The starting design is an 85-residue minibinder that lays its first and third helices against an antibiotic biosynthesis monooxygenase from a Deltaproteobacteria bacterium.

Target: MALTKIIIERKIKPGMENEFKRLMQEVLSRAVHSDGFISGETLQSVDDPTLYVTISQWKDISFWNDWVNSTERKKRQEEYERILSEPTRILALRYE

Starting binder: DSADRQWRFLARILFDWARNLQEMLRNSSSPAHRAEIDRLRAEVESILSDPSLSPEEKMEKLFDVNDKFKRLYREILEEEEERAD

Predicted structure:
């Protein structure tokens, strides 16, 4: 296994910050049930208040792939897209 | 980039879990949950310092502790929902 860090950048439509925070909490509450999920947090950019970055850690990339393709995650993806001003950007990284 | 490095990264992640849960509890009166956070952190420290454990054994035990942190997180959320604060 190789520990994997996922970085997700989301740009939120102005005024949707409270809705985004609610959605993030709901997703985290679901992700902690996923096999291979280790931890996650979402942080706001200092320079751009509409930019949020979620950082999560997984036992390896296969567990992230299972989660991101799950029915539960796909339902939440539709909710995110409604409040995003740009497409989500995702980086999958391994620890060196 | 070897298995020996992986358990060190995992341990750091688990210490971050403990800090995040402590922050989550700062506005709530939950001595049992705070005590459990301290016990889990001590378990991580014990695993790290055990010379009898191989890197693979440390990884297995640290993943077990991660499952306990995840369970504690879920318990805290359930308690908050019941209080409706």
């Amino acid at each position: 296994m190789a520990l994997t860090k996922i970085i997700i950048e989301r740009k939120i439509k102005p005024g949707m910050e409270n809705e985004f925070k609610r959605l993030m909490q709901e997703v985290l509450s679901r992700a902690v049930h996923s096999d291979g999920f280790i931890s996650g947090e979402t942080l706001q950019s200092v320079d751009d208040p509409t930019l949020y970055v979620t950082i999560s850690q997984w036992k390896d990339i296969s567990f992230w792939n299972d989660w991101v393709n799950s029915t539960e995650r796909k339902k939440r993806q539709e909710e995110y897209e409604r409040i995003l001003s740009e497409p989500t950007r995702i980086l999958a990284l391994r620890y060196e | 980039d070897s298995a020996d490095r992986q358990w060190r990264f995992l341990a750091r992640i688990l210490f971050d879990w403990a800090r995040n849960l402590q922050e989550m509890l700062r506005n709530s009166s939950s001595p049992a949950h705070r005590a459990e956070i301290d016990r889990l952190r001590a378990e991580v420290e014990s695993i790290l310092s055990d010379p009898s454990l191989s890197p693979e054994e440390k990884m297995e035990k640290l993943f077990d502790v991660n499952d306990k942190f995840k369970r504690l997180y879920r318990e805290i959320l359930e308690e908050e929902e019941e209080r409706a604060d």

The first helix touches both ends of the target chain and a strand carrying Ile38 and Ser39. The third shares that strand and runs along the target helix bearing Leu28, Val32 and His33. All structures and binding effects here are model predictions, not experimental findings. Each variant is built on, and compared with, the best so far: the working design.

Problem: Would Arg5Asn hurt the binder's grip on the target?

Solution: No, predicted binding holds steady. Arg5, early in the first helix, only grazes the target's Glu96, and asparagine finds no lasting contact. There seems little to lose, and the working design stays.

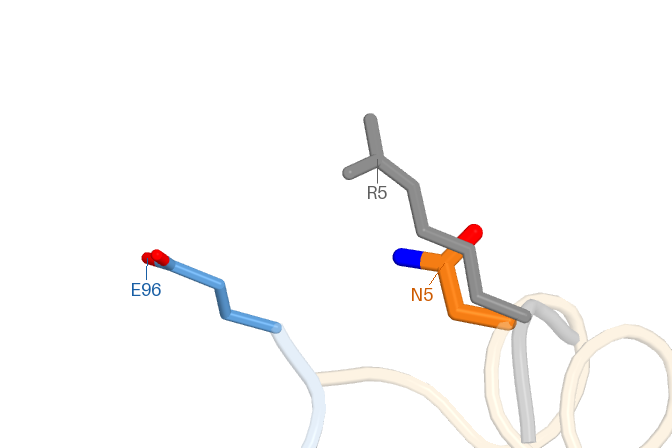
Arg5Asn near the target's Glu96, with the old side chain gray, the new one orange and target residues blue. Here and below, any dashes link polar atoms that lie close in one sampled model; some don't hold up in repeat predictions, and the text doesn't count them.

Problem: A colleague thinks Leu10Ile + Lys70Arg + Tyr73Met + Arg74Phe binds more poorly. Is that true?

Solution: Yes, predicted binding is far weaker. In the first helix, position 10 trades the target's Ile38 for Leu3. In the third, Lys70 packs against the target's Val32 and Phe37 and hydrogen-bonds to the backbone of Ser34 and Phe37; arginine loses that packing and bonds to the backbone from Val32 to Ser34. Met73 keeps tyrosine's partners, while Phe74 loses the target's Val32. No edit can be blamed alone.

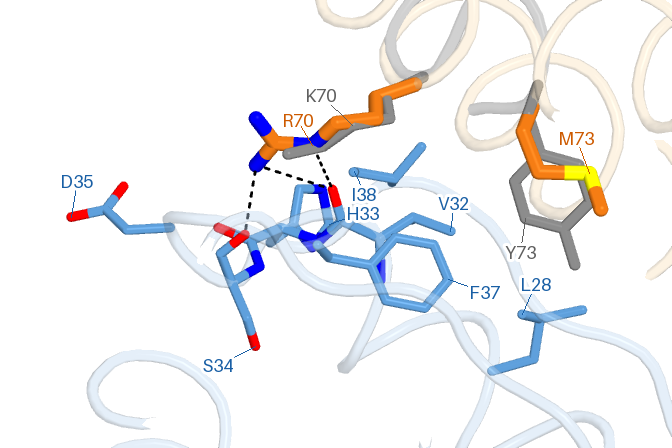
Lys70Arg and Tyr73Met beside the target's Leu28, Val32, His33, Ser34 and Phe37.

Problem: Predict the effect of Leu10Tyr on complex formation.

Solution: It is predicted to be strongly disfavoured. Tyrosine keeps leucine's contact with the target's Ile38 and reaches Leu3, but the binder's Phe63 loses its own contact with Leu3. The larger ring may crowd a spot that suits leucine.

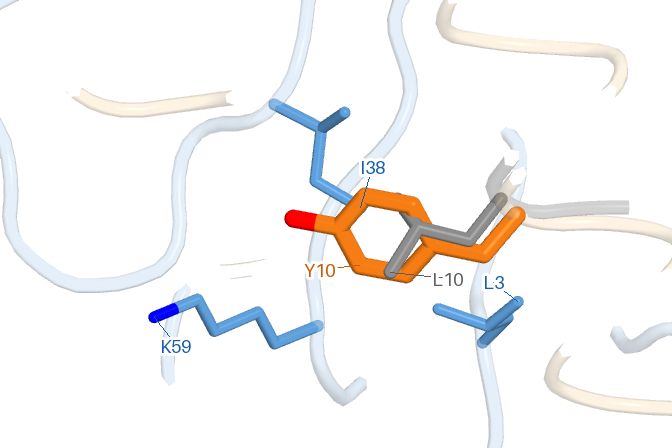
Leu10Tyr with the target's Leu3, Ile38 and Lys59.

Problem: Briefly: Arg5Asn + Phe9His + Arg74Tyr + Leu77Met and binding?

Solution: The set is predicted to impair it. In the first helix, His9 keeps the target's Tyr95 but loses Glu96. In the third, Tyr74 keeps the target's His33 but loses Val32, and Met77 lets go of Ser29. Since Arg5Asn is neutral alone, this thinner packing is the likelier cause.

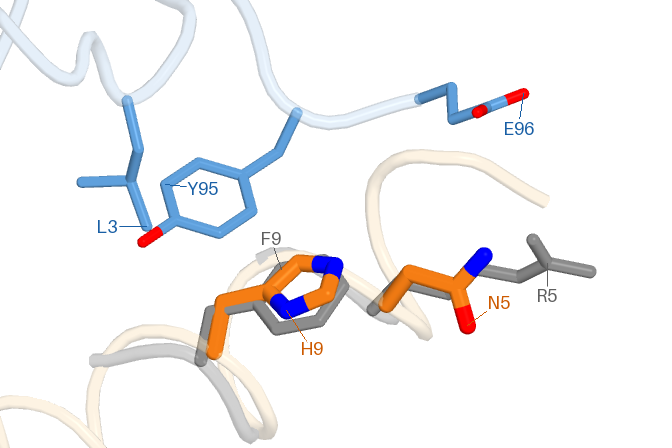
Phe9His and Arg5Asn near the target's Leu3, Tyr95 and Glu96.

Problem: We are deciding what to keep, so should Gln6Asn + Phe63Tyr + Tyr73Glu + Leu77Gln bind worse than the working design?

Solution: Yes, far worse in the prediction, with no reliable placement on the target. The new contacts are therefore unknown. In the working design, Gln6 of the first helix hydrogen-bonds to the target's Leu3 backbone, Phe63 of the third rests on Leu3 and Lys59, and Tyr73 covers Leu28 and Val32. A shorter side chain at 6 or a charge against that greasy patch could each be costly.

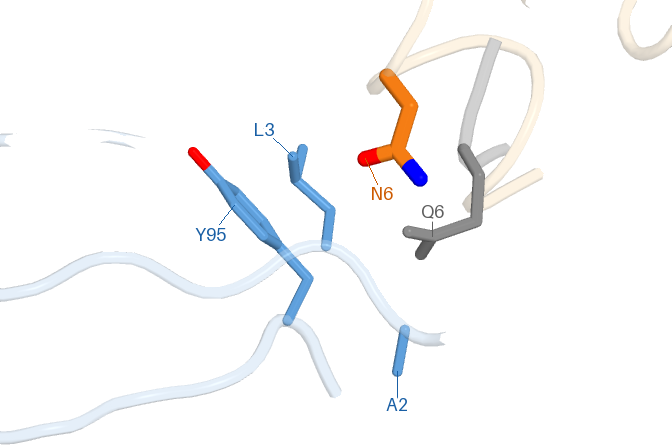
Gln6Asn with the target's Ala2, Leu3 and Tyr95.

Problem: True or false: Phe9Ile makes the binder weaker.

Solution: False; predicted binding barely shifts. Isoleucine keeps the target's Tyr95 and swaps Glu96 for Leu3, while the binder's Arg5 settles against Glu96. An aromatic ring appears optional here, but the edit is not carried forward.

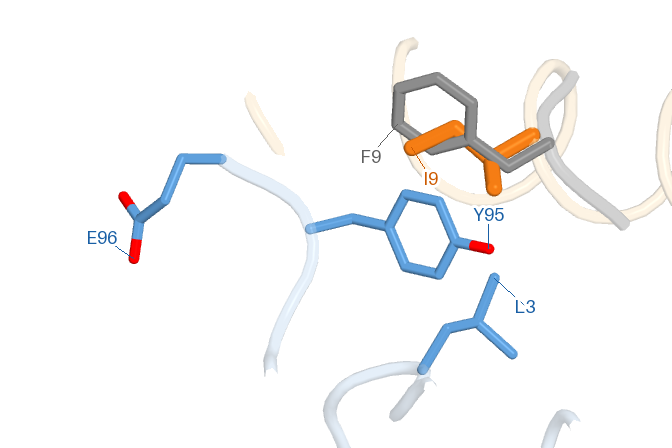
Phe9Ile among the target's Leu3, Tyr95 and Glu96.

Problem: Would Tyr73His loosen the binder's hold?

Solution: Yes, it is predicted to weaken binding. Tyrosine spans the target's Leu28 and Val32, whereas the smaller, more polar histidine reaches only Val32. The binder's Phe9 and Trp17 also lose packing. New hydrogen bonds from its Arg5 and Arg74 apparently do not compensate.

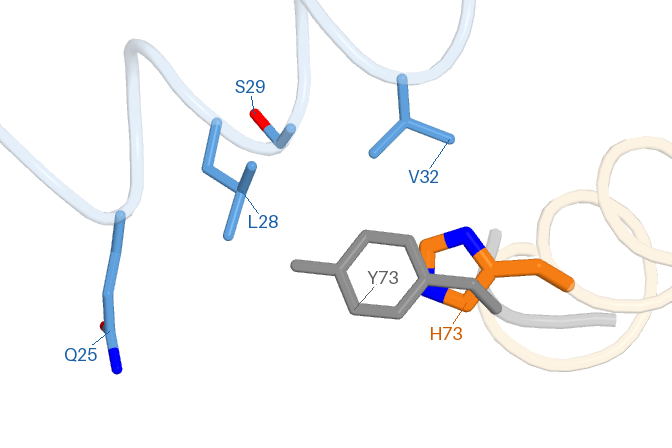
Tyr73His facing the target's Gln25, Leu28, Ser29 and Val32.

Problem: My colleague expects Phe9Tyr + Asn66Val + Tyr73Met + Arg74Lys to bind more poorly. Do you agree?

Solution: No, predicted binding is comparable, and the working design stands. Tyr9 adds a hydrogen bond to the target's Glu96 backbone. In the third helix, Val66 still packs on the target's Ile38 but lacks asparagine's backbone bond. Met73 holds the target's Leu28, and Lys74 keeps Val32 and His33. Gains and losses may cancel.

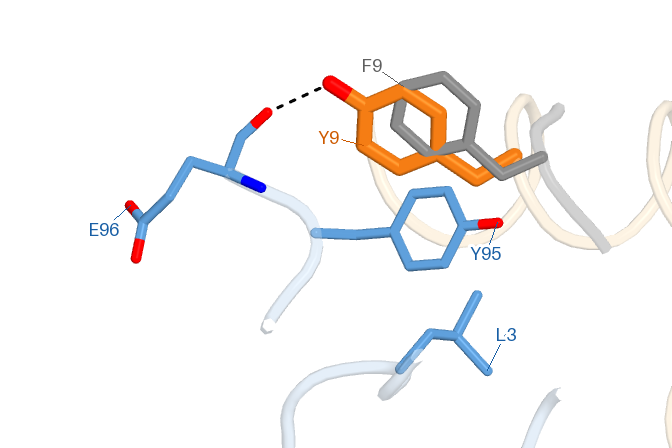
Phe9Tyr with the target's Leu3, Tyr95 and Glu96.

Problem: What does Met59Phe + Lys70Trp + Tyr73Val + Arg74Gln do to complex formation?

Solution: It is predicted to be heavily disfavoured, and no trustworthy bound arrangement emerges. The binder's Met59, early in the third helix, has no regular partner to lose, but the other three all touch the target's Val32. Tryptophan is unlikely to reproduce lysine's backbone bonds, and valine has less reach than tyrosine, though neither edit is tested alone.

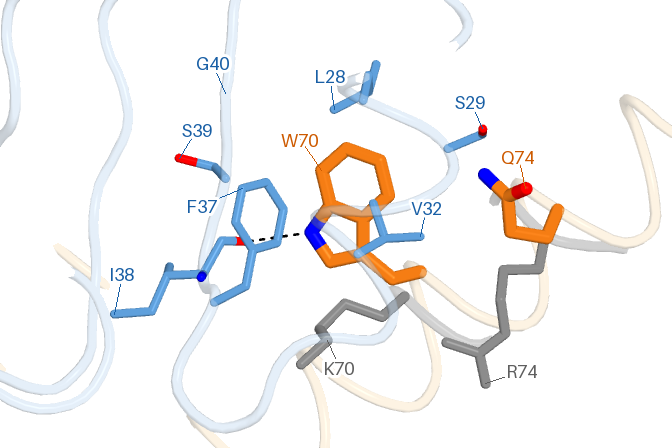
Lys70Trp and Arg74Gln with the target's Leu28, Val32, Phe37 and Ile38.

Problem: In short: Arg5Gln and binding?

Solution: No real effect is predicted. Like asparagine, glutamine gives up the faint contact with the target's Glu96, again suggesting a peripheral position. The edit is set aside.

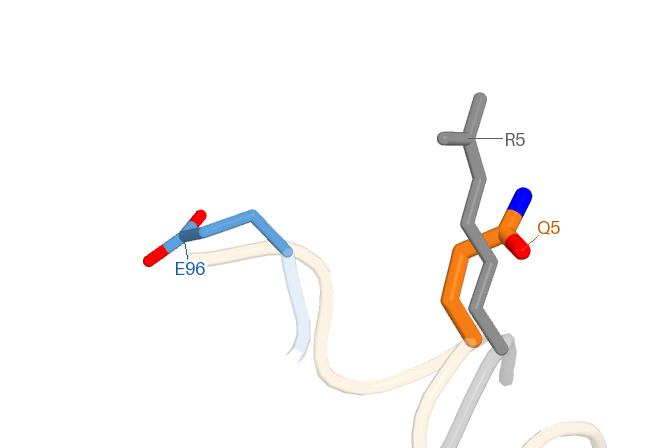
Arg5Gln near the target's Glu96.

Problem: As we sort the designs, should we expect Trp17His to bind worse?

Solution: Yes, it is predicted to bind much worse. This first-helix residue still packs on the target's Ser39 and even gains a hydrogen bond to the Ile38 backbone. The contacts do not explain the drop; perhaps the site needs a larger, less polar ring.

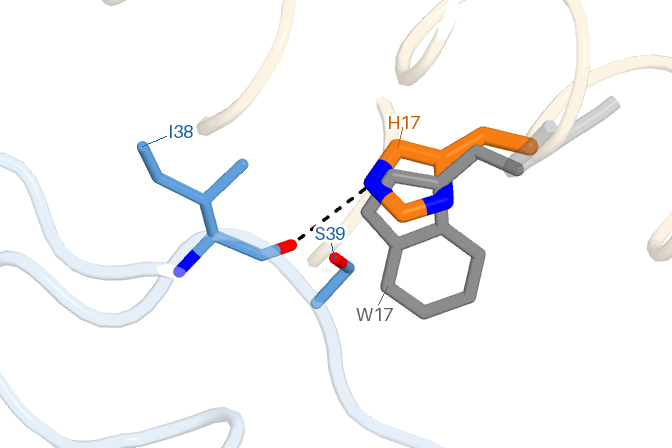
Trp17His beside the target's Ile38 and Ser39.

Problem: True or false: Met24Arg weakens binding.

Solution: False, it is predicted to strengthen it. Methionine, late in the first helix, has no stable contact with the target. Arginine's long side chain and hydrogen-bond donors let it reach the target's Gln25, plausibly extending the interface. This variant becomes the working design.

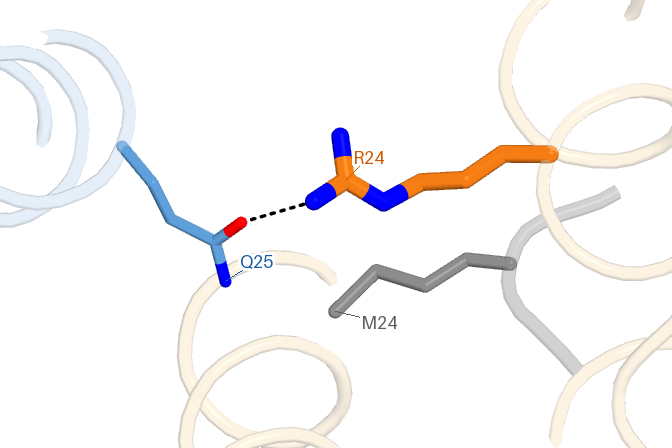
Met24Arg with the target's Gln25.

Problem: Would Phe9Tyr + Arg12Met + Ile13Asp + Asn66Asp hurt the grip?

Solution: Yes, severely, according to the prediction. In the first helix, Tyr9 loses the target's Glu96, position 12 remains out of contact, and Asp13 keeps Gln57 but loses Tyr95. Asp66 cannot donate asparagine's hydrogen bond to the target's Ile38 backbone, and the binder's Gln6 and Lys70 also lose backbone bonds. Since an earlier variant tolerates Tyr9 and a valine at 66, partly burying the new negative charges is a reasonable suspect.

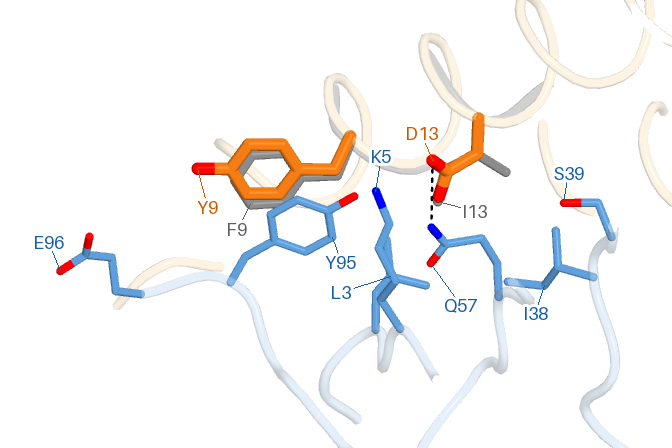
Ile13Asp and Phe9Tyr with the target's Ile38, Gln57, Tyr95 and Glu96.

Problem: Is my colleague correct that Leu10Ile + Met59Ala + Asn66Leu + Leu77Glu binds more poorly?

Solution: Yes, the predicted loss is large. Ile10 and Leu66 both pack on the target's Ile38, but the backbone bond from position 66 goes. Ala59 drops a marginal contact with the target's Met1, and Glu77 hydrogen-bonds to Ser29. Elsewhere, the binder's Gln6 loses its backbone bonds while Ile13 and Trp17 gain contacts, hinting that the first helix shifts.

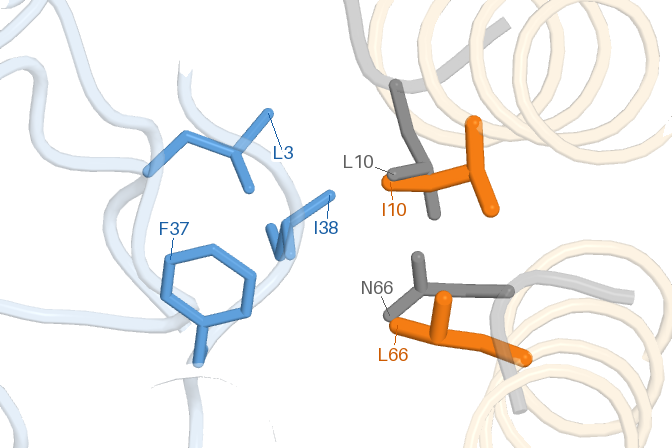
Asn66Leu and Leu10Ile around the target's Leu3, Phe37 and Ile38.

Problem: Predict how Ser2Phe + Trp17Phe + Asn20Gln + Ile76Val affects complex formation.

Solution: It is predicted to be favoured, and all four edits join the working design. At the tip of the first helix, Phe2 gains packing on the target's Ala2. Phe17 keeps the target's Ser39, giving up the Ile38 contact that tryptophan makes in the Met24Arg design, and offers a less polar ring than histidine. Gln20 packs on the target's Glu41 where asparagine hydrogen-bonded, while Val76 in the third helix stays out of contact. The binder's Arg19 gains a salt bridge to Glu41, though its Asp16 brings a like charge nearby. The credit cannot be assigned to one edit.

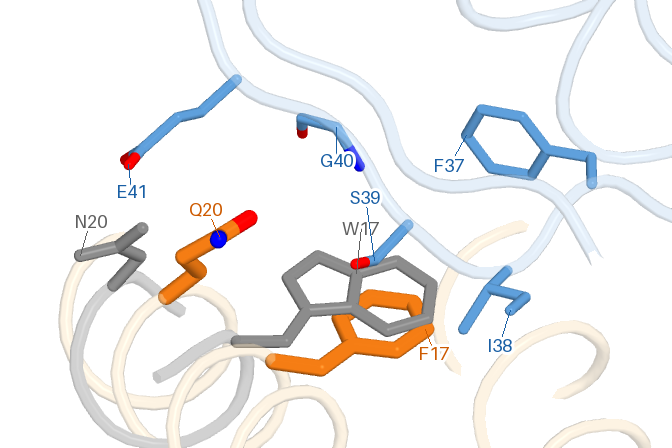
Trp17Phe and Asn20Gln along the target's Phe37 to Glu41.

Problem: Briefly: Glu60Asp and binding?

Solution: Essentially no change is predicted. This third-helix position keeps its charge and makes no lasting target contact with either side chain. The edit is not kept.

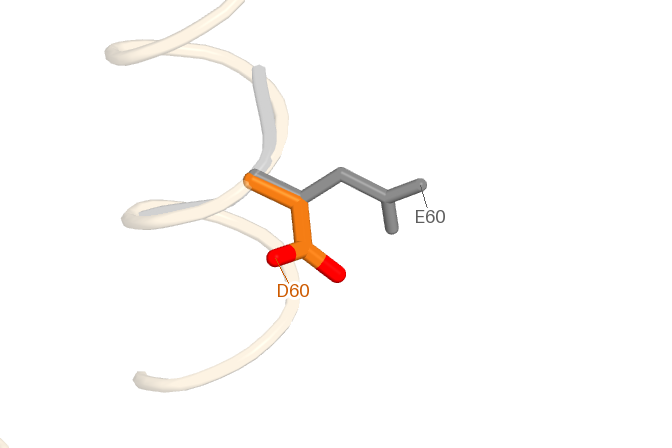
Glu60Asp, with no target residue close enough to draw.

The best design overall carries Ser2Phe + Trp17Phe + Asn20Gln + Met24Arg + Ile76Val. It is predicted to bind far better than the start, with a confidently modelled interface.

Final binder: DFADRQWRFLARILFDFARQLQERLRNSSSPAHRAEIDRLRAEVESILSDPSLSPEEKMEKLFDVNDKFKRLYREVLEEEEERAD

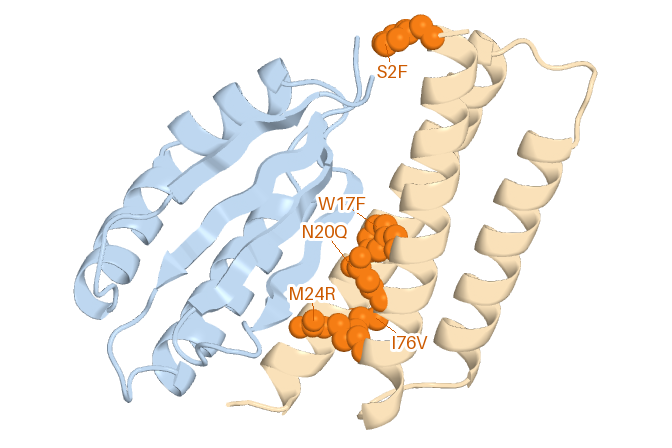
The final complex, with the target pale blue, the binder pale orange and side chains that differ from the start as orange spheres.

The predictions favour a hydrophobic centre with polar anchors around it. On the binder's first helix, that means leucine at 10 against the target's Ile38, a nonpolar aromatic at 17 over Ser39, and greasy side chains at 9 and 13 against Tyr95. On the third, position 73 seems to need enough hydrophobic reach to cover the target's Leu28, with a long basic residue at 74 over Val32 and His33. The binder's Gln6 and Lys70 bond to the target backbone and look worth keeping, although they are only ever changed in groups.

At the edge, the predictions favour arginine at binder position 24, reaching the target's Gln25, while positions 5 and 60 tolerate the swaps tried. They argue against tyrosine at 10, histidine at 17 or 73 and, less certainly, acidic residues at 13, 66 or 73, where the target offers mostly nonpolar surface.